Designing a minibinder against an AraC-type domain

Target, an AraC-type arabinose-binding/dimerisation domain-containing protein: MTTSRDDGNMIDEFARFDLKQEMTDAQSKKPWTAGHYAKTLFKKEDFRTVLIAMEPKARMNEHHADGTISLQVLKGQIQVSVRGKSQNLSESSLLTLSASIPHEVEALTDAAFLLTISWPSNSELLQMKHRGYGT

Starting binder, 68 residues: DEERRVYERMFREFDAAYLRLEAAGLSEDELRGELRVVLKALRNATDVIDLGSFDEFYERAERARARQ

This is the structural model for those sequences.
């Protein structure tokens, strides 16, 4: 990709991914060590996009970025459990979770989802107040 | 097994930062903020994603201090 140089207003770089091809490539890399496969597609300091593929009954415990996340189901069905409450998500379902909320993902079928994580900037983290009872 | 090794290395580096920052006399909010920045940098150093929350790292480091 060649970007033109403009006075003061650069068009941001973009990246394009073929998620169907990425899912096919994940299958070609079986066997997966823990019944799941993870590939970071795009990574910046405050932002990450990860393809996850899972075999039935595979579990991934608590994705703990301390950032806001989204889970977009690309194939199959997963169950996301938050504080003992479960949500079943099928293809095209999207779940978002606020920062620091523990969760667990279990695949109910062969499944794949796109995990996107956004973190606060370092400035925001330095100014963040811990909110607990009595503080 | 690779995930566990990454996790334990991250914790050792986090815990070392905790000791250094705590000795600097920061308030608890300041200490937590600095350590959140540290943990984000540690996460950025690896592609492994299932590594635990800030609270888990922080509580483990606090427990380590309580034993000393």
């Amino acid at each position: 990709m060649t970007t033109s140089r403009d006075d003061g207003n650069m068009i941001d770089e973009f990246a394009r991914f073929d998620l169907k091809q990425e899912m096919t490539d994940a299958q070609s890399k079986k066997p997966w060590t823990a019944g799941h496969y993870a590939k970071t597609l795009f990574k910046k300091e405050d932002f990450r996009t990860v393809l996850i593929a899972m075999e039935p009954k595979a579990r991934m415990n608590e994705h703990h970025a301390d950032g806001t996340i989204s889970l977009q189901v690309l194939k199959g069905q997963i169950q996301v459990s938050v504080r003992g409450k479960s949500q079943n998500l099928s293809e095209s379902s999207l779940l978002t979770l606020s920062a620091s909320i523990p969760h667990e993902v279990e695949a109910l079928t062969d499944a794949a989802f796109l995990l996107t994580i956004s973190w606060p900037s370092n400035s925001e983290l330095l100014q963040m107040k811990h909110r607990g009872y009595g503080t | 097994d690779e995930e566990r090794r990454v996790y334990e290395r991250m914790f050792r580096e986090f815990d070392a930062a905790y000791l250094r920052l705590e000795a600097a006399g920061l308030s608890e909010d300041e200490l937590r903020g600095e350590l959140r920045v540290v943990l984000k940098a540690l996460r950025n150093a690896t592609d492994v994603i299932d590594l635990g929350s800030f609270d888990e790292f922080y509580e483990r480091a606090e427990r380590a201090r309580a034993r000393q």

The site combines target strands, loops and a helix bearing Asn122, Leu125 and Leu126. The binder's second helix lies against that helix and forms salt bridges to target Asp46 and Asp66. The binder loop that follows crosses the strands near target Lys43, Arg48 and Val50, then leads into helix 3.

All structures here are computed, as is every verdict on whether a mutation helps, harms or leaves binding alone; nothing is measured. Each design is made from the best one so far, called the parent sequence, and compared with it. Mutations are always in the binder.

1. What does Asp1→Ser/Val48→Phe/Asp50→Gly do, at the N-terminus and in the loop? Result: predicted binding is improved, and this becomes the parent sequence. Asp50 hydrogen-bonds to the backbone of target Asn61, whereas Gly50 only brushes target Glu62 and His63. Position 48 grazes target Arg48 before and after, and position 1 has no stable partner. The contacts do not explain the gain, though glycine may let the loop bend more comfortably.

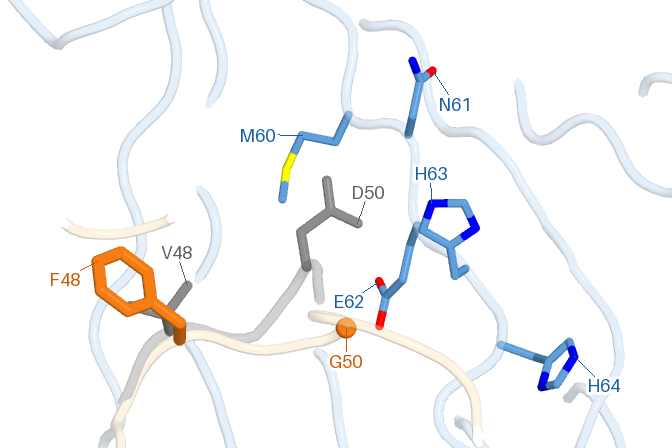
Asp50→Gly and Val48→Phe, with old side chains in gray, new ones in orange and target Met60 through His64 in blue. In every panel, a dashed line is a polar contact in that particular model; the description keeps to bonds found in a majority of the models.

2. How does Gly33→Ile/Arg36→Leu/Asp47→His, in helix 2 and the loop, fare? Result: it ranks far worse and is dropped. In the parent sequence, Arg36 rests against target Leu125 and Met128, Asp47 pairs with target Lys43, and Gly33 lies close to the target helix. The mutant cannot be placed reliably, so lost charges and crowding at position 33 are only possible causes.

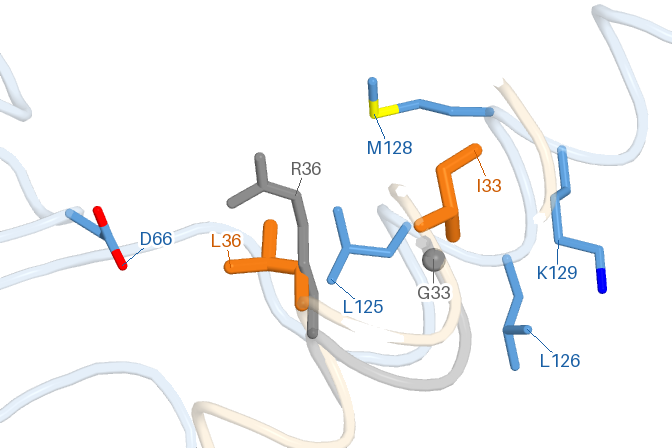
Gly33→Ile and Arg36→Leu with target Asp66, Leu125, Leu126, Met128 and Lys129.

3. What follows from Asp29→Ala/Ala45→Tyr, at opposite ends of helix 2? Result: predicted binding is sharply reduced, and the parent sequence stays. Before mutation, Asp29 lies against target Lys129 and Ala45 just reaches target Lys43. No dependable complex emerges afterward. Removing an acid beside one lysine or adding a large ring beside the other could be responsible.

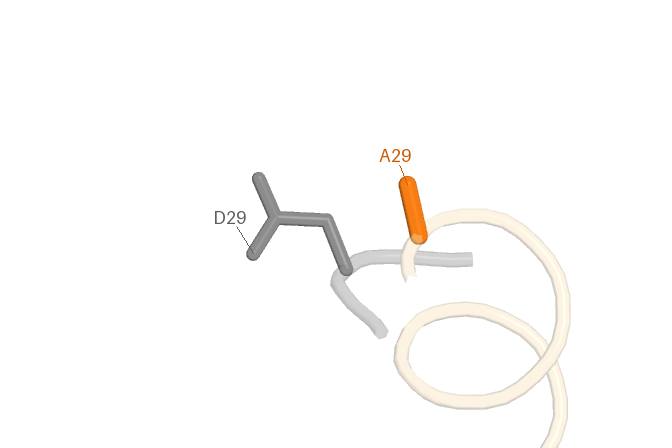
Asp29→Ala, with the old binder laid onto the new pose and no target residue near enough to draw.

4. What happens with Arg36→Leu/Thr46→Arg, in helix 2 and the loop? Result: the design ranks far worse and is discarded. Its position on the target is uncertain. The backbone of Thr46 hydrogen-bonds to target Lys43 and Arg48 in the parent sequence, so an arginine here may be repelled, but the loss of Arg36 could matter as much.

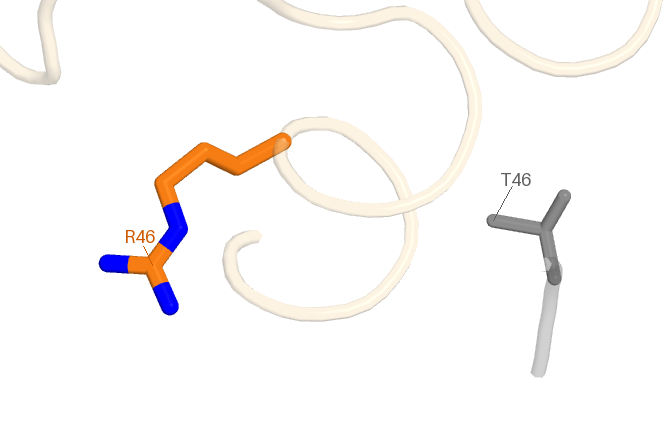
Thr46→Arg, with the old binder overlaid on the new pose and no target residue within range.

5. How does Ser1→Asp/Lys40→Arg, at the N-terminus and in helix 2, compare? Result: it ranks far worse, and neither mutation is kept. Lys40 forms a salt bridge with target Asp46, lies along target Trp119 and Leu125, and hydrogen-bonds to target Asn122 and the Pro120 backbone. The mutant has no trustworthy placement. Since position 1 merely reverts and makes no lasting contact, the likelier cause is that arginine's broad tip fits poorly where lysine's compact amine sits.

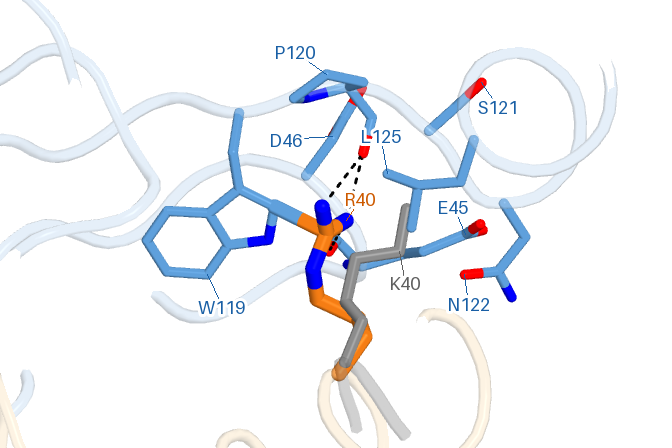
Lys40→Arg with target Glu45, Asp46, Trp119 through Asn122, and Leu125.

6. What is the effect of Asp29→Glu/Val37→Gln in helix 2? Result: predicted binding is greatly reduced, so the parent sequence stands. Val37 nestles among target Asn122, Leu125 and Leu126, a largely nonpolar patch that may suit a longer, polar glutamine poorly. Without a reliable mutant complex, the longer acid beside target Lys129 also remains a suspect.

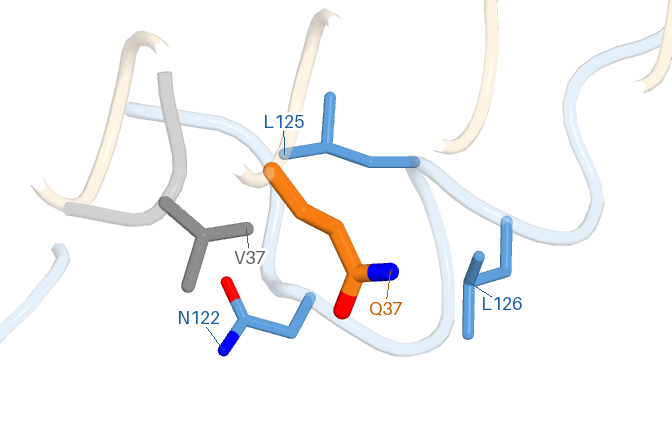
Val37→Gln with target Asn122, Leu125 and Leu126.

7. Where does Arg36→Tyr/Thr46→Glu/Ile49→Trp, spanning helix 2 and the loop, rank? Result: far worse, and it is set aside. In the parent sequence, Ile49 leans on target Arg48, which also bonds to the binder backbone at Thr46. Tryptophan may be too bulky here, but the mutant's arrangement is unresolved and any of the three mutations could contribute.

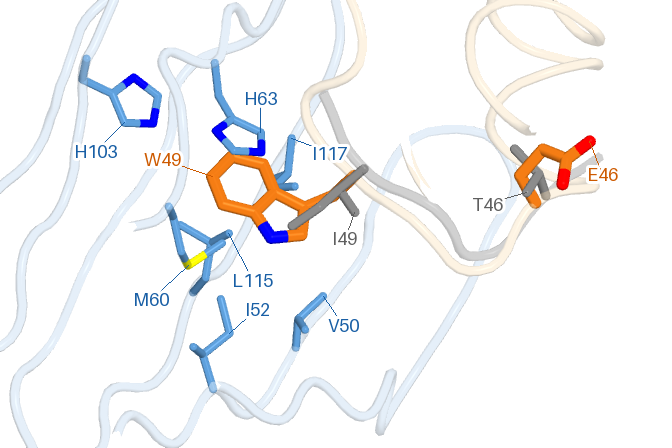
Ile49→Trp and Thr46→Glu with target residues including Val50, Ile52, Leu115 and Ile117.

8. What does Arg32→Ile/Arg43→Ile do in helix 2? Result: the design ranks better and becomes the parent sequence. Ile43 keeps the backbone hydrogen bond to target Arg48 and trades a salt bridge with target Asp66 for nonpolar contact with target Trp119. Binder Arg36 takes over the bridge, which may make the trade affordable. Position 32, previously unengaged, now grazes target His130. Binder Gly52 gains a backbone bond to target Ala65, while binder Ser53 and Phe54 lose contacts with target His64 and Asp66, respectively.

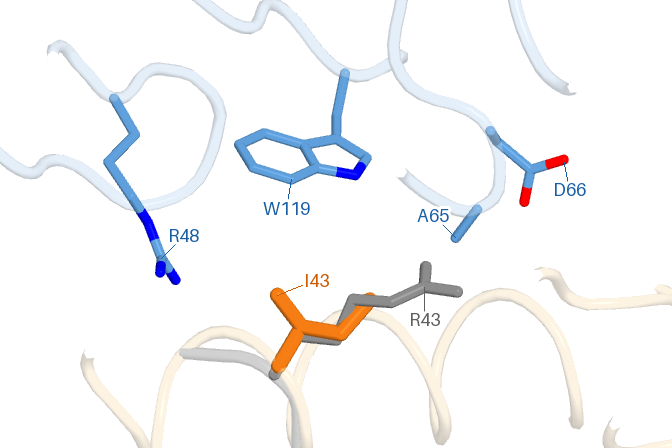
Arg43→Ile with target Arg48, Ala65, Asp66 and Trp119.

9. How does Glu59→Asp/Glu62→Val in helix 3 fare? Result: predicted binding is essentially unchanged, and the parent sequence is retained. Neither glutamate has a stable target contact, nor does Val62. Asp59 meets target Tyr133, binder Ile32 reaches target Lys129, and binder Arg36 bonds to the backbone of target Met128. Added contacts need not raise a design's rank.

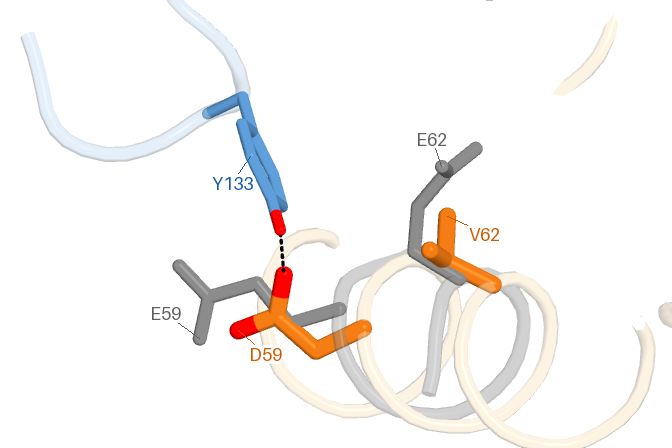
Glu59→Asp and Glu62→Val with target Tyr133.

10. What comes of Arg9→Glu/Phe57→Tyr, in helices 1 and 3? Result: it ranks far worse and is dropped. Neither original residue consistently touches the target, yet the mutant yields no convincing complex. Interface contacts cannot explain this; an effect on the binder's own fold is one possibility.

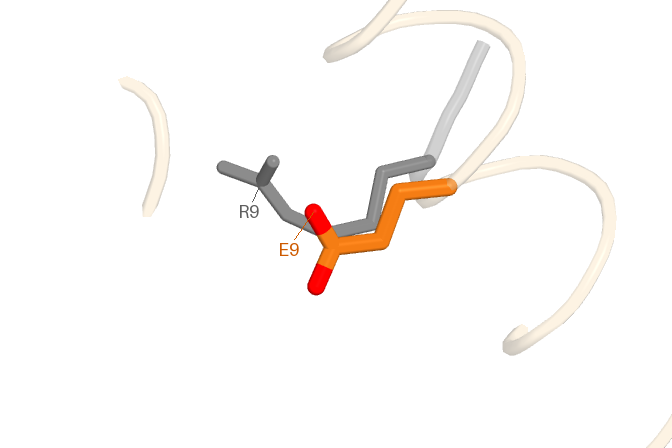
Arg9→Glu, with the old binder superimposed on the new pose and no target residue close enough to show.

11. What happens with Glu56→Asp/Glu59→Asp, which shortens two acids in helix 3? Result: predicted binding is improved, giving a new parent sequence. Position 56 gives up its hydrogen bond and packing with target His63, while position 59 gains a salt bridge to target Arg131. Binder Ile32 settles against target Lys129, and binder Arg36 bonds to the target backbone at Met128 and His130. Closer engagement of this target loop may explain the gain, but Glu59→Asp also appears in design 9, so it cannot take the credit alone.

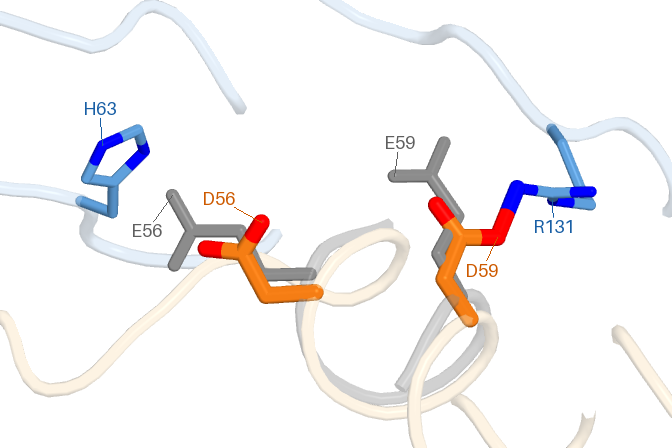
Glu56→Asp and Glu59→Asp with target His63 and Arg131.

12. How does Ala45→Ser/Phe54→Met, in helices 2 and 3, compare? Result: it ranks far worse and is not kept. Position 45 loses a faint contact with target Lys43, and position 54 still skims target Ala65. The damage may be indirect: binder Phe48, Asp55 and Asp59 lose their bonds to target Arg48, Gly132 and Arg131, respectively, although binder Tyr58 gains contact with target Tyr133.

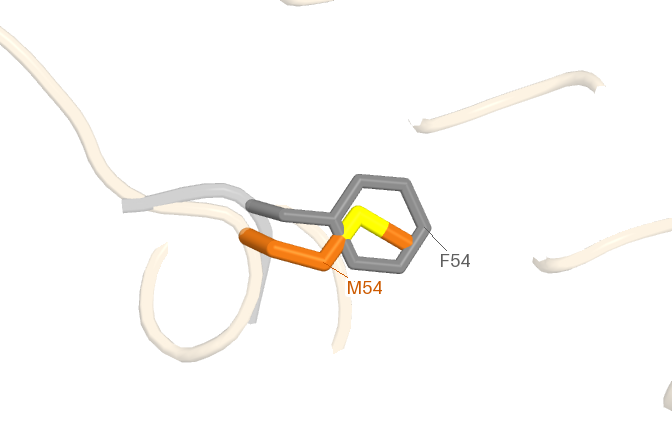
Phe54→Met, with no target residue near enough to draw.

13. What is the effect of Asp29→Thr/Tyr58→Trp, also in helices 2 and 3? Result: predicted binding is reduced, and the parent sequence stays. Position 29 still meets target Lys129, and position 58 still meets target Arg131, so the contacts offer no explanation. Losing the acid or enlarging the ring might carry a cost.

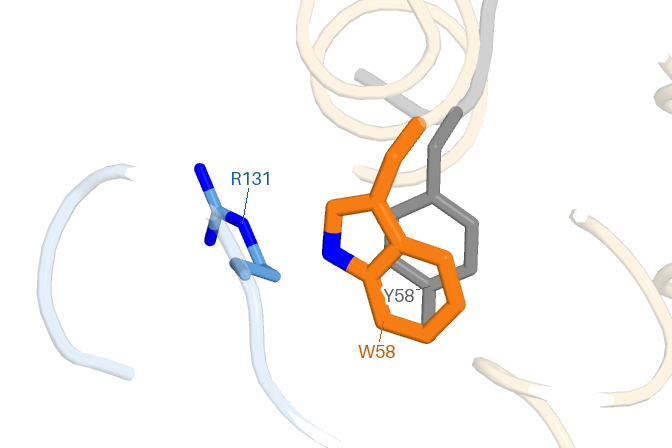
Tyr58→Trp with target Arg131.

14. Where does Asp29→Tyr/Asp47→His, in helix 2 and the loop, rank? Result: far worse, so both mutations are discarded. Each removes an acid next to a target lysine, Lys129 for Asp29 and Lys43 for Asp47. Poorer charge matching is plausible, though the mutant's placement is too uncertain to confirm it.

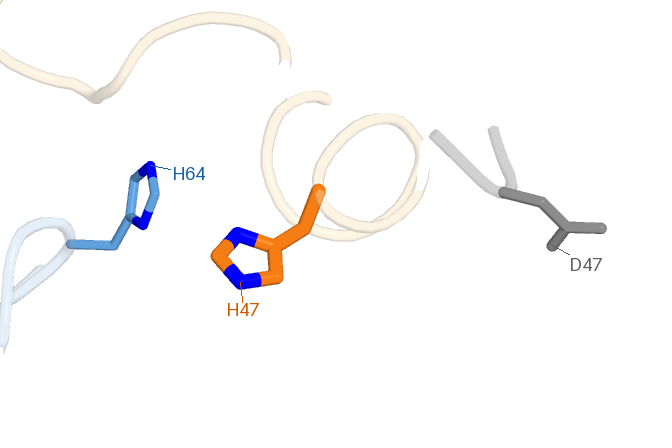
Asp47→His with target His64, the old binder laid onto the new pose.

15. What does Arg36→Asn/Asp55→Ala do, in helices 2 and 3? Result: the design ranks worse and is dropped. Asn36 keeps contact with target Leu125 and the His130 backbone but lacks arginine's links to target Asp66, Met128 and Tyr133. Ala55 makes a backbone bond to target Arg131, replacing a salt bridge to that residue and a hydrogen bond to target Gly132. Binder Asp59 loses its bridge too. New bonds from binder Asn44 and Phe54 apparently fail to offset the missing charge pairs.

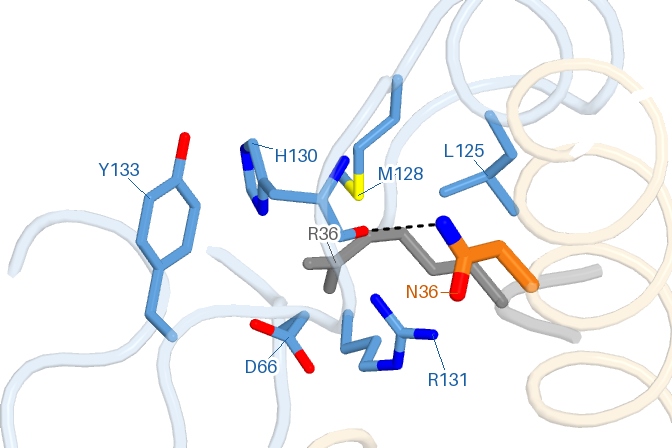
Arg36→Asn with target Asp66, Leu125, Met128, His130, Arg131 and Tyr133.

16. How does Asp47→Ala/Gly52→Leu in the loop fare? Result: predicted binding is greatly reduced, leaving the parent sequence in place. Ala47 cannot bridge to target Lys43 and only brushes target Arg48. Leu52 makes backbone hydrogen bonds with target His63 and Ala65, which glycine touches lightly, while binder Ile49 loses target His64. The missing salt bridge is a likely cause, consistent with designs 2 and 14.

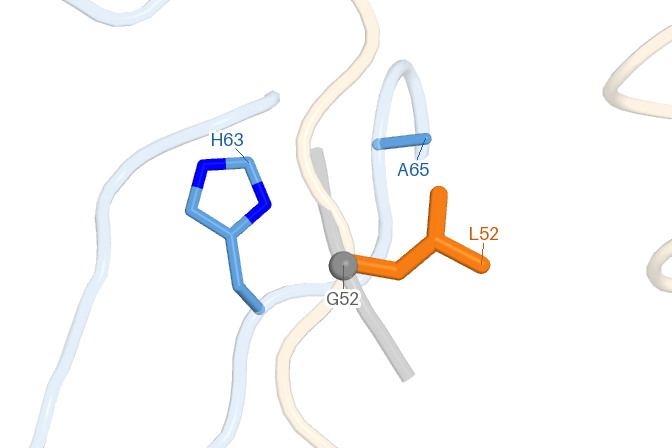
Gly52→Leu with target His63 and Ala65.

17. What follows from Lys40→Met/Ile49→Ala, in helix 2 and the loop? Result: it ranks far worse and is set aside. No reliable bound arrangement is found. Methionine lacks the amine that lysine offers target Asp46, Pro120 and Asn122, and alanine is probably too small to replace Ile49 against target Arg48, Val50 and His64.

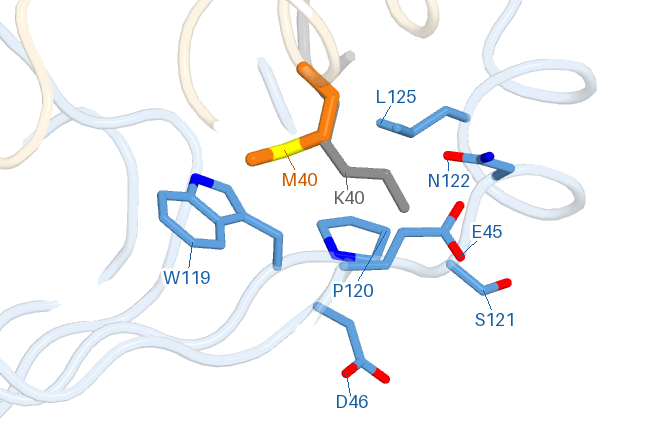
Lys40→Met with target Glu45, Asp46, Trp119 through Asn122, and Leu125.

18. What happens with Glu34→Val/Gly50→Leu, in helix 2 and the loop? Result: predicted binding is sharply reduced, and the parent sequence stands. Val34 only just reaches target Leu126, against which Glu34 rests. Gly50 skims target Asn61 through His64, whereas Leu50 grazes only His63, and binder Ser53 loses its contact with that histidine. A side chain at position 50 may hinder the loop, which would also fit design 1.

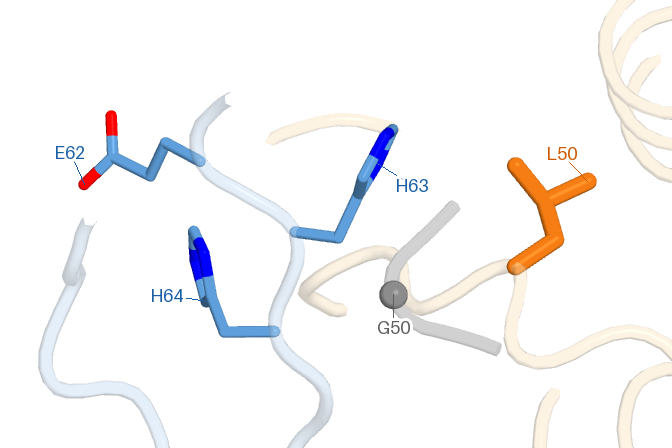
Gly50→Leu with target Glu62, His63 and His64.

The best overall is design 11, which ranks far better than the start and carries Asp1→Ser/Arg32→Ile/Arg43→Ile/Val48→Phe/Asp50→Gly/Glu56→Asp/Glu59→Asp.

Final sequence: SEERRVYERMFREFDAAYLRLEAAGLSEDELIGELRVVLKALINATDFIGLGSFDDFYDRAERARARQ

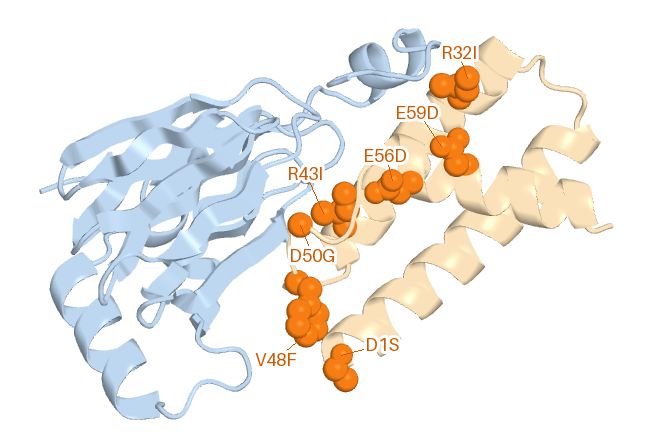
The whole final complex, with the target in pale blue, the binder in pale orange and side chains that differ from the start as orange spheres.

What does this target want from a binder? Because every design combines mutations, preferences at single positions are inferences. In helix 2, the predictions favor lysine at 40 for target Asp46 and its neighbors, and arginine at 36 to span target Asp66 and the Met128 and His130 backbone. They favor branched nonpolar side chains at 37 against target Leu125 and Leu126, at 43 against target Trp119, and at 32 along target Lys129 to Arg131.

The target's basic residues are best matched, in these models, by acids: binder Asp47 for Lys43, Asp29 near Lys129, and Asp55 and Asp59 for Arg131. In the binder loop, the predictions favor a medium-sized nonpolar residue at 49, glycine at 50, and a backbone free to bond with target Lys43 and Arg48. They disfavor replacing binder Lys40, even with arginine, removing Arg36 or Asp47, making position 37 polar, and adding bulk at 45, 46, 49, 50 or 52. Even residues with little target contact, such as binder Phe54 and Phe57, should not be assumed free to change.